A binder for this site on a gammaproteobacterial phosphatase faced a mixed chemical problem. Greasy side chains on the helices offered surfaces to bury, but among them lay charged and polar groups, which give up water at a cost unless they find a new partner.

The target sequence: MKVDLHTHSTVSDGELSPADLLGCACDAGVELLAITDHDTLDGYAQASSINSGCELLAGIELSTNWRSVGIHVVGLNISPDNPVLLEGIRQQKSARADRAATIAERLEKAGFPDTLAGAQLVAGKAILGRPHFATYLVESGQVKDIQTTFRKYLGRGKIGDVRENWAPLGDVIAWISAAGGHAILAHPAKYKLTNLKLEELVRDFRAEGGHALEVISGRQDSALTGRLARLAKRQGLMASAGSDFHQPSPHHAGPGEIDPLPQVCKPVWEAW

The starting nanobody: EVQLVESGGGLVQAGGSLRLSCVASGITIINDILAWYRQPPGNERDWVATIIDYHLIYADSVKGRFTVSRDNAKNTLYLQMNSLEPEDTATYYCWDYEPDIWGQGTLVTVSS

Modelled complex:
């Protein structure tokens, strides 16, 4: 079964509409697709009425924290009208808006007024964050380069380093479970954790009720895939796979352009 | 040990093209923020371009001529430089925000 269980549309930070993403995946031979836009079901909702020829699974990528580290949890095979999940999504959207407003307020204190509107224009359809504020400051000529924006204003410990106020990991997993879905720890190598810290994260994720590890994320070195497959097995987790597709590129995986899971893995989609 | 190693520099005539590579080792290059800088002879290091996840940002002097891309499977950041001009002559460096490291640089010379 050719799957892609982690993709992004224009609803969050991808370049293809939900309809075009679904069509592109189907043309690539994907049999089961999940559109997992950041903290919203709207990508799924827009594509769910389209008769395509491949199966669209209800999915979402939820933001959360593990200790002080921002992480993502993918929810798959969810009931998209579940009221617990929908309230969780509302809380996440409010947290994003509040954080962006706070960054703008702090940048004003640092001498940069009106950055919220500028950063929003840079972000367009993308989820607004520190990179868009940094881009605005550089493109408007107020700061000389991106390195300076992070070293002086937006990096760790600086005035624009606003903590993300996401729901706790356990709550996010509980929302997915309340919706009847499976919780997957997304792209575990992206968090730049030591092997020891990554083991701790995966153990905590499972203890909170998490179901699977994303063993394959996009084009990925086979040694890393092997390490993640063994980690999932040691921790009693199923495995998921996705392209983490955002935009067409010769350097990124297209929809469905991912290697098969290692045979030691228990694919999460076999539970459906 | 984390390292960034640039390559692909050389001598090229004005109007020509070069592709620079920056290979990361000691980490998997799944980063939100990577950049290219350049240092012209006798001058300060200037920002060229940044990739933030999937968002691309260019200095005005290179917009439309230079393209940044990233290949996570190869742990490599690229800079495609087209329509090169003598003022593009510089040592080109890649930079990774976290862990805040620089490569050793690769020299590009554009002759008129």
């Amino acid at each position: 079964m050719k799957v892609d269980l982690h993709t992004h549309s224009t609803v969050s930070d991808g370049e293809l509409s939900p309809a075009d993403l679904l069509g592109c995946a189907c043309d690539a031979g994907v049999e089961l697709l999940a559109i997992t836009d950041h903290d919203t079901l709207d990508g799924y909702a827009q594509a769910s009425s389209i008769n395509s020829g491949c199966e669209l699974l209800a999915g979402i990528e939820l933001s959360t924290n593990w200790r002080s580290v921002g992480i993502h949890v993918v929810g798959l095979n969810i009931s998209p009208d579940n009221p617990v999940l929908l309230e969780g999504i509302r809380q996440q959207k409010s947290a994003r808006a509040d954080r962006a407003a706070t960054i703008a307020e702090r940048l004003e204190k640092a001498g940069f007024p009106d950055t919220l509107a500028g950063a929003q224009l840079v972000a367009g359809k993308a989820i607004l964050g520190r990179p868009h504020f940094a881009t605005y400051l550089v493109e408007s000529g107020q700061v000389k380069d991106i390195q300076t924006t992070f070293r002086k204003y937006l990096g760790r410990g600086k005035i624009g380093d606003v903590r993300e106020n996401w729901a706790p990991l356990g709550d996010v997993i509980a929302w997915i479970s309340a919706a009847g879905g499976h919780a997957i720890l997304a792209h575990p190598a992206k968090y730049k954790l030591t092997n020891l810290k990554l083991e701790e994260l995966v153990r905590d994720f499972r203890a909170e009720g998490g179901h699977a590890l994303e063993v394959i994320s996009g084009r990925q070195d086979s040694a890393l895939t092997g390490r993640l497959a063994r980690l999932a097995k040691r921790q009693g987790l199923m495995a998921s796979a996705g392209s983490d597709f955002h935009q067409p590129s010769p350097h990124h995986a297209g929809p469905g352009e991912i290697d098969p899971l290692p045979q030691v893995c228990k694919p999460v989609w076999e539970a459906w | 040990e984390v390292q960034l190693v640039e390559s692909g520099g050389g001598l090229v005539q004005a109007g020509g093209s070069l592709r620079l590579s920056c290979v990361a080792s000691g980490i998997t290059i799944i980063n939100d923020i990577l950049a290219w800088y350049r240092q012209p002879p006798g001058n300060e290091r200037d920002w060229v371009a940044t990739i933030i996840d999937y968002h691309l940002i260019y200095a005005d002097s290179v917009k439309g001529r230079f393209t940044v891309s990233r290949d996570n499977a190869k742990n490599t950041l690229y800079l495609q430089m087209n329509s090169l001009e003598p003022e593009d002559t510089a040592t080109y460096y890649c930079w990774d925000y976290e862990p805040d490291i620089w490569g050793q640089g690769t020299l590009v010379t554009v002759s008129s």

Every structure and outcome here came from computational prediction, and no binding was measured. Numbering runs sequentially along each chain, without an antibody scheme. Residues above 112 belong to the target, and lower ones to the binder unless stated otherwise.

The first variant combined I52Q and D53Q in CDR2. Ile52 had rested on the target's Pro131, while Asp53 had no lasting contact. With these swaps in place, the binder was predicted to bind worse than the starting design. It could not be placed reliably, perhaps because a polar amide suited the proline ring poorly.

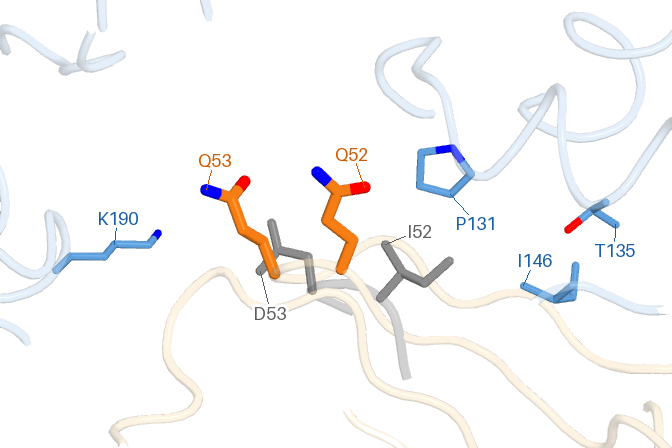
I52Q and D53Q near Pro131, Thr135, Ile146 and Lys190, with old side chains gray, new ones orange and target residues blue. These views use one predicted model apiece and draw its polar contacts as dashes; the discussion ignores those that don't recur across predictions.

Y54T and P99E changed CDR2's Tyr54, which lay against His246, and CDR3's unengaged Pro99. The result was a predicted affinity loss. Thr54 held no steady contact, Glu99 only grazed Lys192, and His55 lost its hydrogen bond to Thr135. Threonine was probably too short to replace the ring.

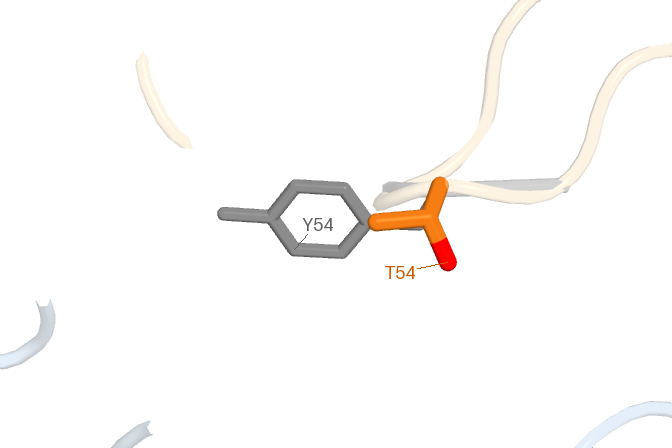
Y54T, with the old binder laid onto the new pose and no target residue near enough to draw.

Y54M and P99W revisited the same two residues. In a phrase, the prediction was much worse. No dependable pose emerged, leaving it unclear whether the flexible methionine or the bulky tryptophan mattered more.

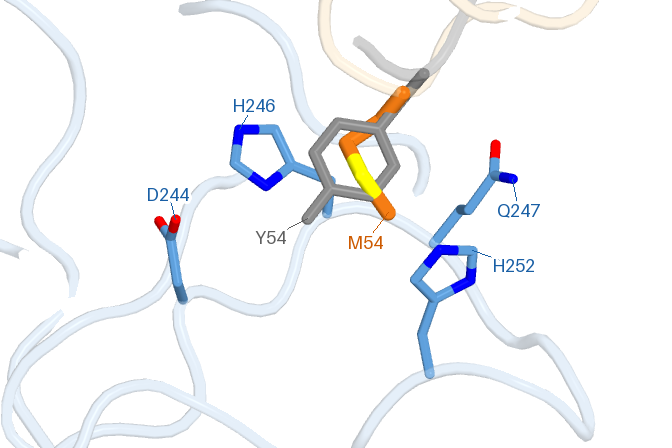
Y54M beside Asp244, His246, Gln247 and His252.

L34P altered a CDR1 residue with no stable contact, and H55F a CDR2 histidine hydrogen-bonded to Thr135. With both in place, modelled binding improved, and this variant became the current lead. Pro34 stayed unengaged, while Phe55 settled against His132, where a nonpolar ring may have been easier to bury. Tyr54 gained a backbone hydrogen bond to Gln247, and framework Tyr37 met Gln147 but lost its bond to Asp145.

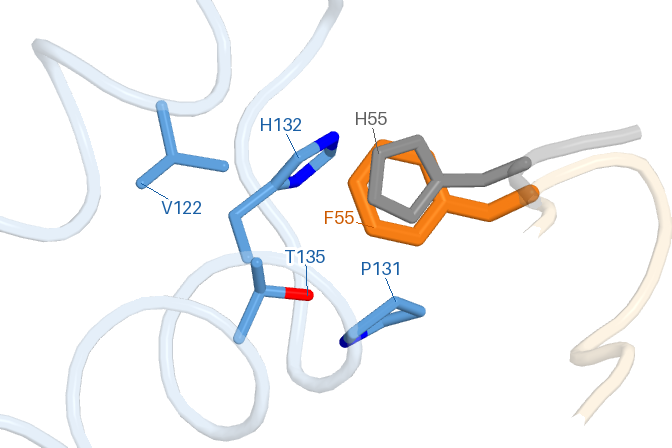
H55F among Val122, Pro131, His132 and Thr135.

I57D and Y97I replaced CDR2's Ile57, which leaned on Ile146, and CDR3's Tyr97, which brushed Phe150, Arg151, Gly155 and Arg156. Predicted affinity fell steeply, and the pose became uncertain. A carboxylate beside greasy Ile146 would be costly, although removing the tyrosine ring could also have contributed.

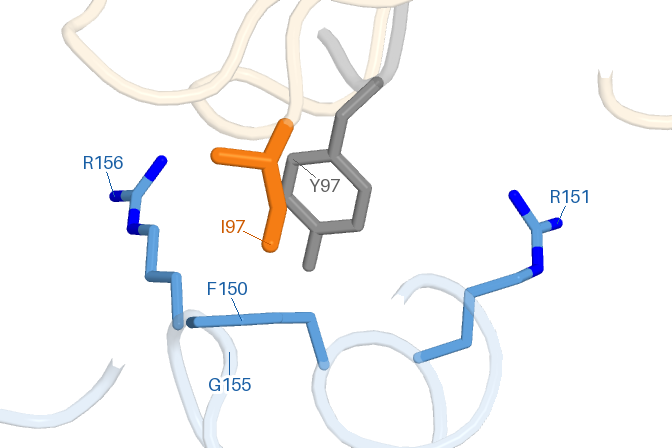
Y97I near Phe150, Arg151, Gly155 and Arg156.

T50V and Y97Q changed CDR2's Thr50, another neighbor of Ile146, and the same tyrosine. The computed verdict, in a word, was worse. Gln97 lay against Gly155 and Arg156 and bonded to the latter's backbone, and Tyr54 bonded to Lys190. However, Val50 scarcely reached Ile146, and the binder's Asp46 approached Asp145. Looser packing and like-charge repulsion may have outweighed the new bonds.

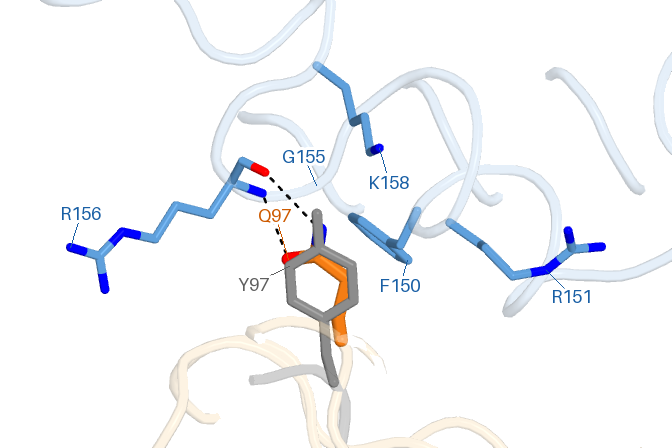
Y97Q with Phe150, Arg151, Gly155, Arg156 and Lys158.

Next came I52M and Y54H. Ile52 now touched Pro131, Ile146 and Phe150, while Tyr54 met His246 and Gln247. With this pair, the binder was expected to bind less well. Met52 lost Ile146, His54 kept His246 but lost the backbone bond, and Tyr37 left Gln147, although Asp100 bonded to it. Methionine possibly fitted the hydrophobic patch less snugly.

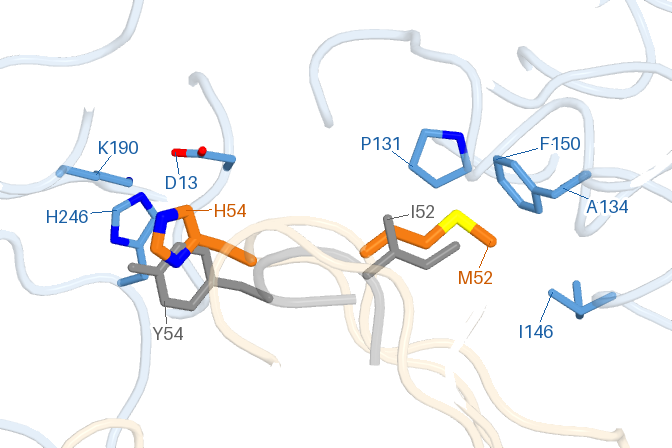
Y54H and I52M near Pro131, Ile146, Phe150 and His246.

T28D and I33V both fell in CDR1, where Thr28 had no regular partner and Ile33 rested on Phe150. They brought a predicted affinity gain and became part of the current lead. Asp28 formed a salt bridge with Lys192, and Val33 kept Phe150 while adding a backbone hydrogen bond to Gln147. Ala35 and Thr50 also engaged Gln147, and Tyr37 switched its hydrogen bond from that glutamine back to Asp145. Charge pairing and closer seating around the smaller valine may both have helped.

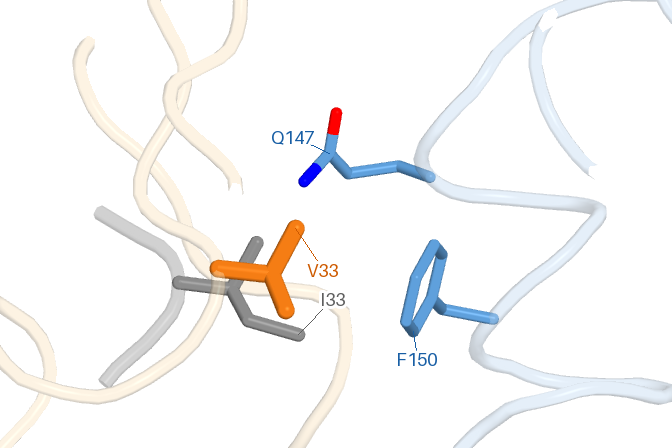
I33V beside Gln147 and Phe150.

Y54H returned with D100E, changing the ring against His246 and a CDR3 aspartate without a steady partner. In short, the forecast was far worse. His54 kept the tyrosine's contacts and added a hydrogen bond to His246, while Glu100 just reached Arg151. Tyr37 bonded to Gln147, but Val33 lost its bond there. These modest shifts did not explain so large a drop.

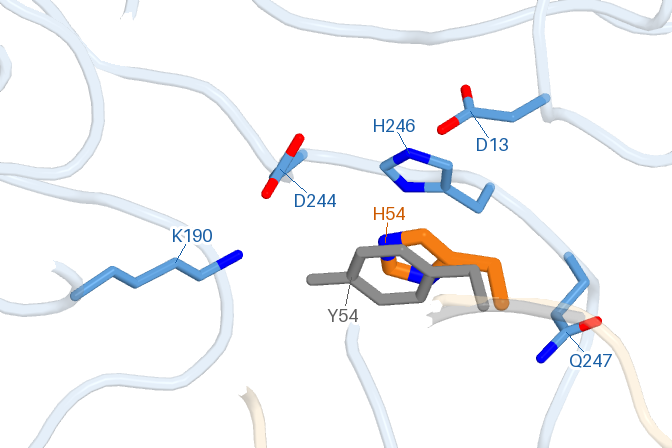
Y54H near Asp244, His246 and Gln247.

I52V and Y97F each removed a small group. Ile52 touched Pro131 and Phe150, while Tyr97 now lay across Gln147, Phe150, Arg151 and Gly155 and hydrogen-bonded to Arg156, including its backbone. So modified, the binder was predicted to bind much more weakly. No convincing pose remained, suggesting that the lost methyl, the lost hydroxyl or both mattered.

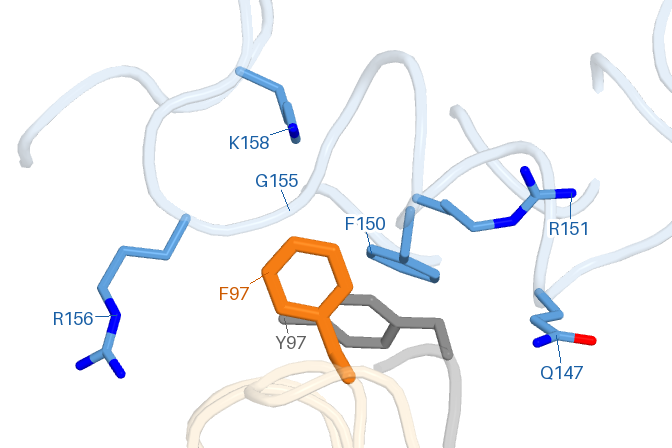
Y97F among Gln147, Phe150, Arg151, Gly155, Arg156 and Lys158.

A35G and I52T changed CDR1's Ala35, which touched Gln147, and the same isoleucine. A large predicted affinity loss followed, with no trustworthy placement. Both swaps removed nonpolar surface, and glycine may also have loosened the backbone.

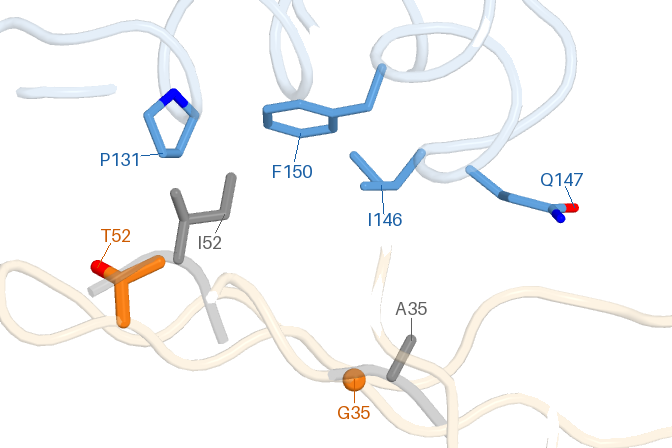
I52T and A35G near Pro131, Ile146, Gln147 and Phe150.

D32T and I57T replaced CDR1's Asp32, salt-bridged to Arg156, and the isoleucine resting on Ile146. Summed up, modelled binding was much poorer. Thr57 still touched Ile146, but Thr32 found no partner. Val33, Ala35 and Thr50 all lost their contacts with Gln147, though Trp102 gained one. The salt bridge had perhaps helped hold CDR1 in position.

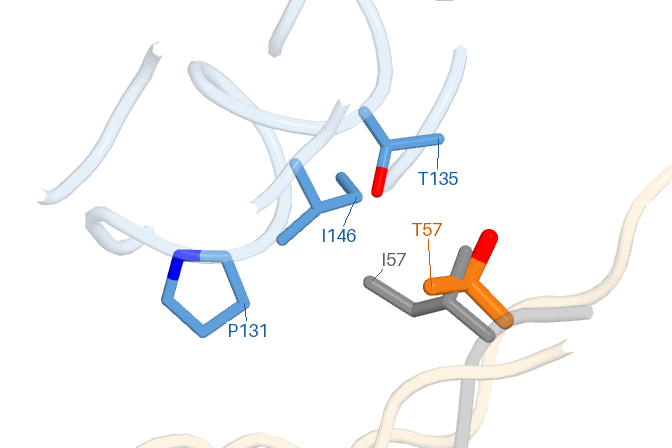
I57T beside Pro131, Thr135 and Ile146.

A35E and L56Y enlarged the alanine against Gln147 and CDR2's Leu56, which touched Gln247. Carrying both, the binder was expected to bind far worse, and its placement was unresolved. Either larger side chain could have crowded the interface.

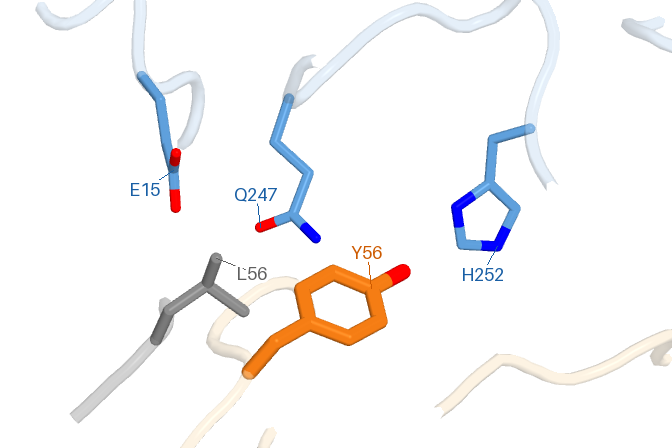
L56Y near the target's Glu15, Gln247 and His252.

D32Y and V33S changed the aspartate paired with Arg156 and the valine meeting Gln147 and Phe150. Predicted affinity dropped sharply. No reliable pose was found, but tyrosine could not form a salt bridge, and serine probably offered Phe150 little cover.

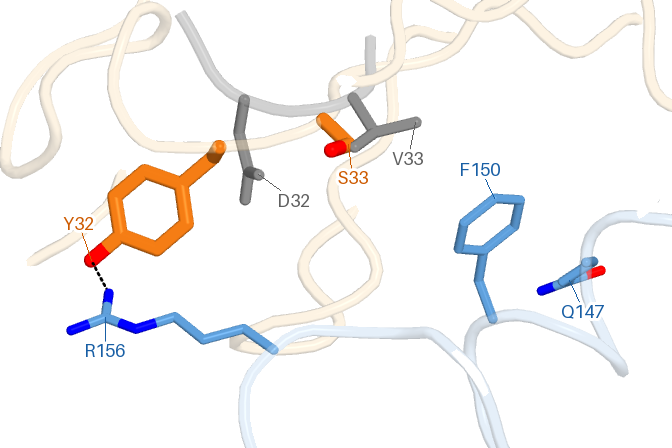
V33S and D32Y with Gln147, Phe150 and Arg156.

V33A and I52L altered two side chains that shared Phe150, with Ile52 also on Pro131. The computed verdict was much worse, without a credible pose. Both replacements were nonpolar, so size and branching probably mattered as well as greasiness.

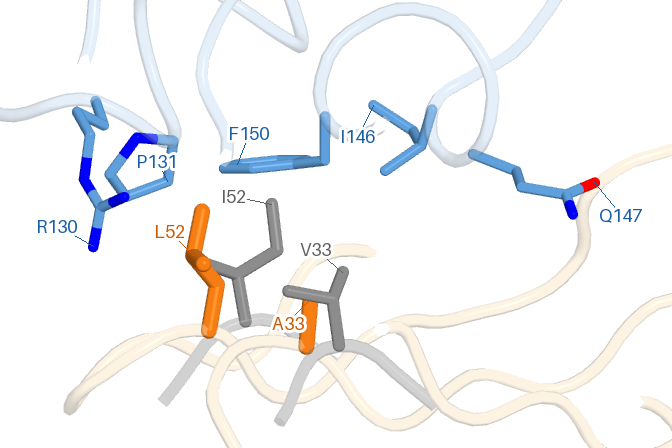
I52L and V33A near Pro131, Ile146, Gln147 and Phe150.

Y54H was then paired with W95T. Tyr54 still met His246 and Gln247, and CDR3's Trp95 lay against Gln147. With these in place, predicted binding improved, and the variant became the current lead. His54 preserved both contacts, while Thr95 had no steady one. Removing the bulky indole may have eased crowding around Gln147, though the contacts did not establish this. Having appeared in two weaker variants, Y54H was evidently no guarantee of improvement.

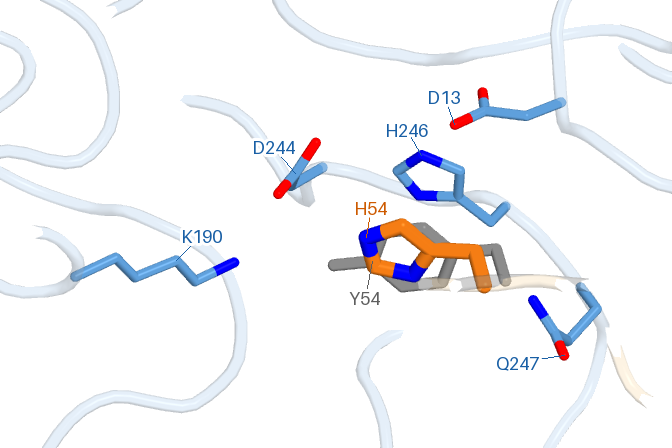
Y54H alongside Asp244, His246 and Gln247.

That variant was the best overall, carrying T28D, I33V, L34P, Y54H, H55F and W95T. It had a confidently modelled interface and was predicted to bind far better than the start.

Its sequence: EVQLVESGGGLVQAGGSLRLSCVASGIDIINDVPAWYRQPPGNERDWVATIIDHFLIYADSVKGRFTVSRDNAKNTLYLQMNSLEPEDTATYYCTDYEPDIWGQGTLVTVSS

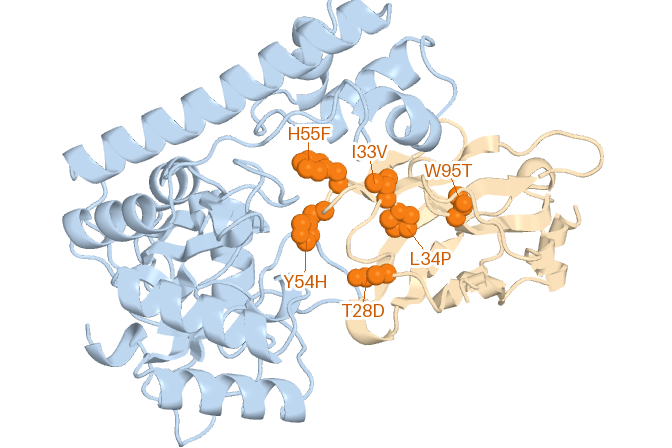
The whole final complex, with the target pale blue, the binder pale orange and side chains differing from the start as orange spheres.

Because swaps came in pairs, preferences at single positions remained inferences. The predictions favored close nonpolar packing on the target's Pro131, Ile146 and Phe150, supplied by the binder's Val33, Trp47, Ile52 and Ile57. Gln147 suited a small neighbor in Ala35 and hydrogen bonds from Thr50 and the Val33 backbone. Rings were favored nearby: Phe55 on His132, histidine or tyrosine at 54 on His246, Tyr37 bonded to Asp145, and Tyr97 reaching from Phe150 to Arg156.

Around this core, the predictions favored complementary charges, with Asp28 on Lys192, Asp32 on Arg156, Glu98 on Lys158 and Lys63 on Glu139. They argued against replacing Ile52 or Tyr97, shrinking position 33 below valine, resizing Ala35, removing the charge at 32, or putting polar groups at 57.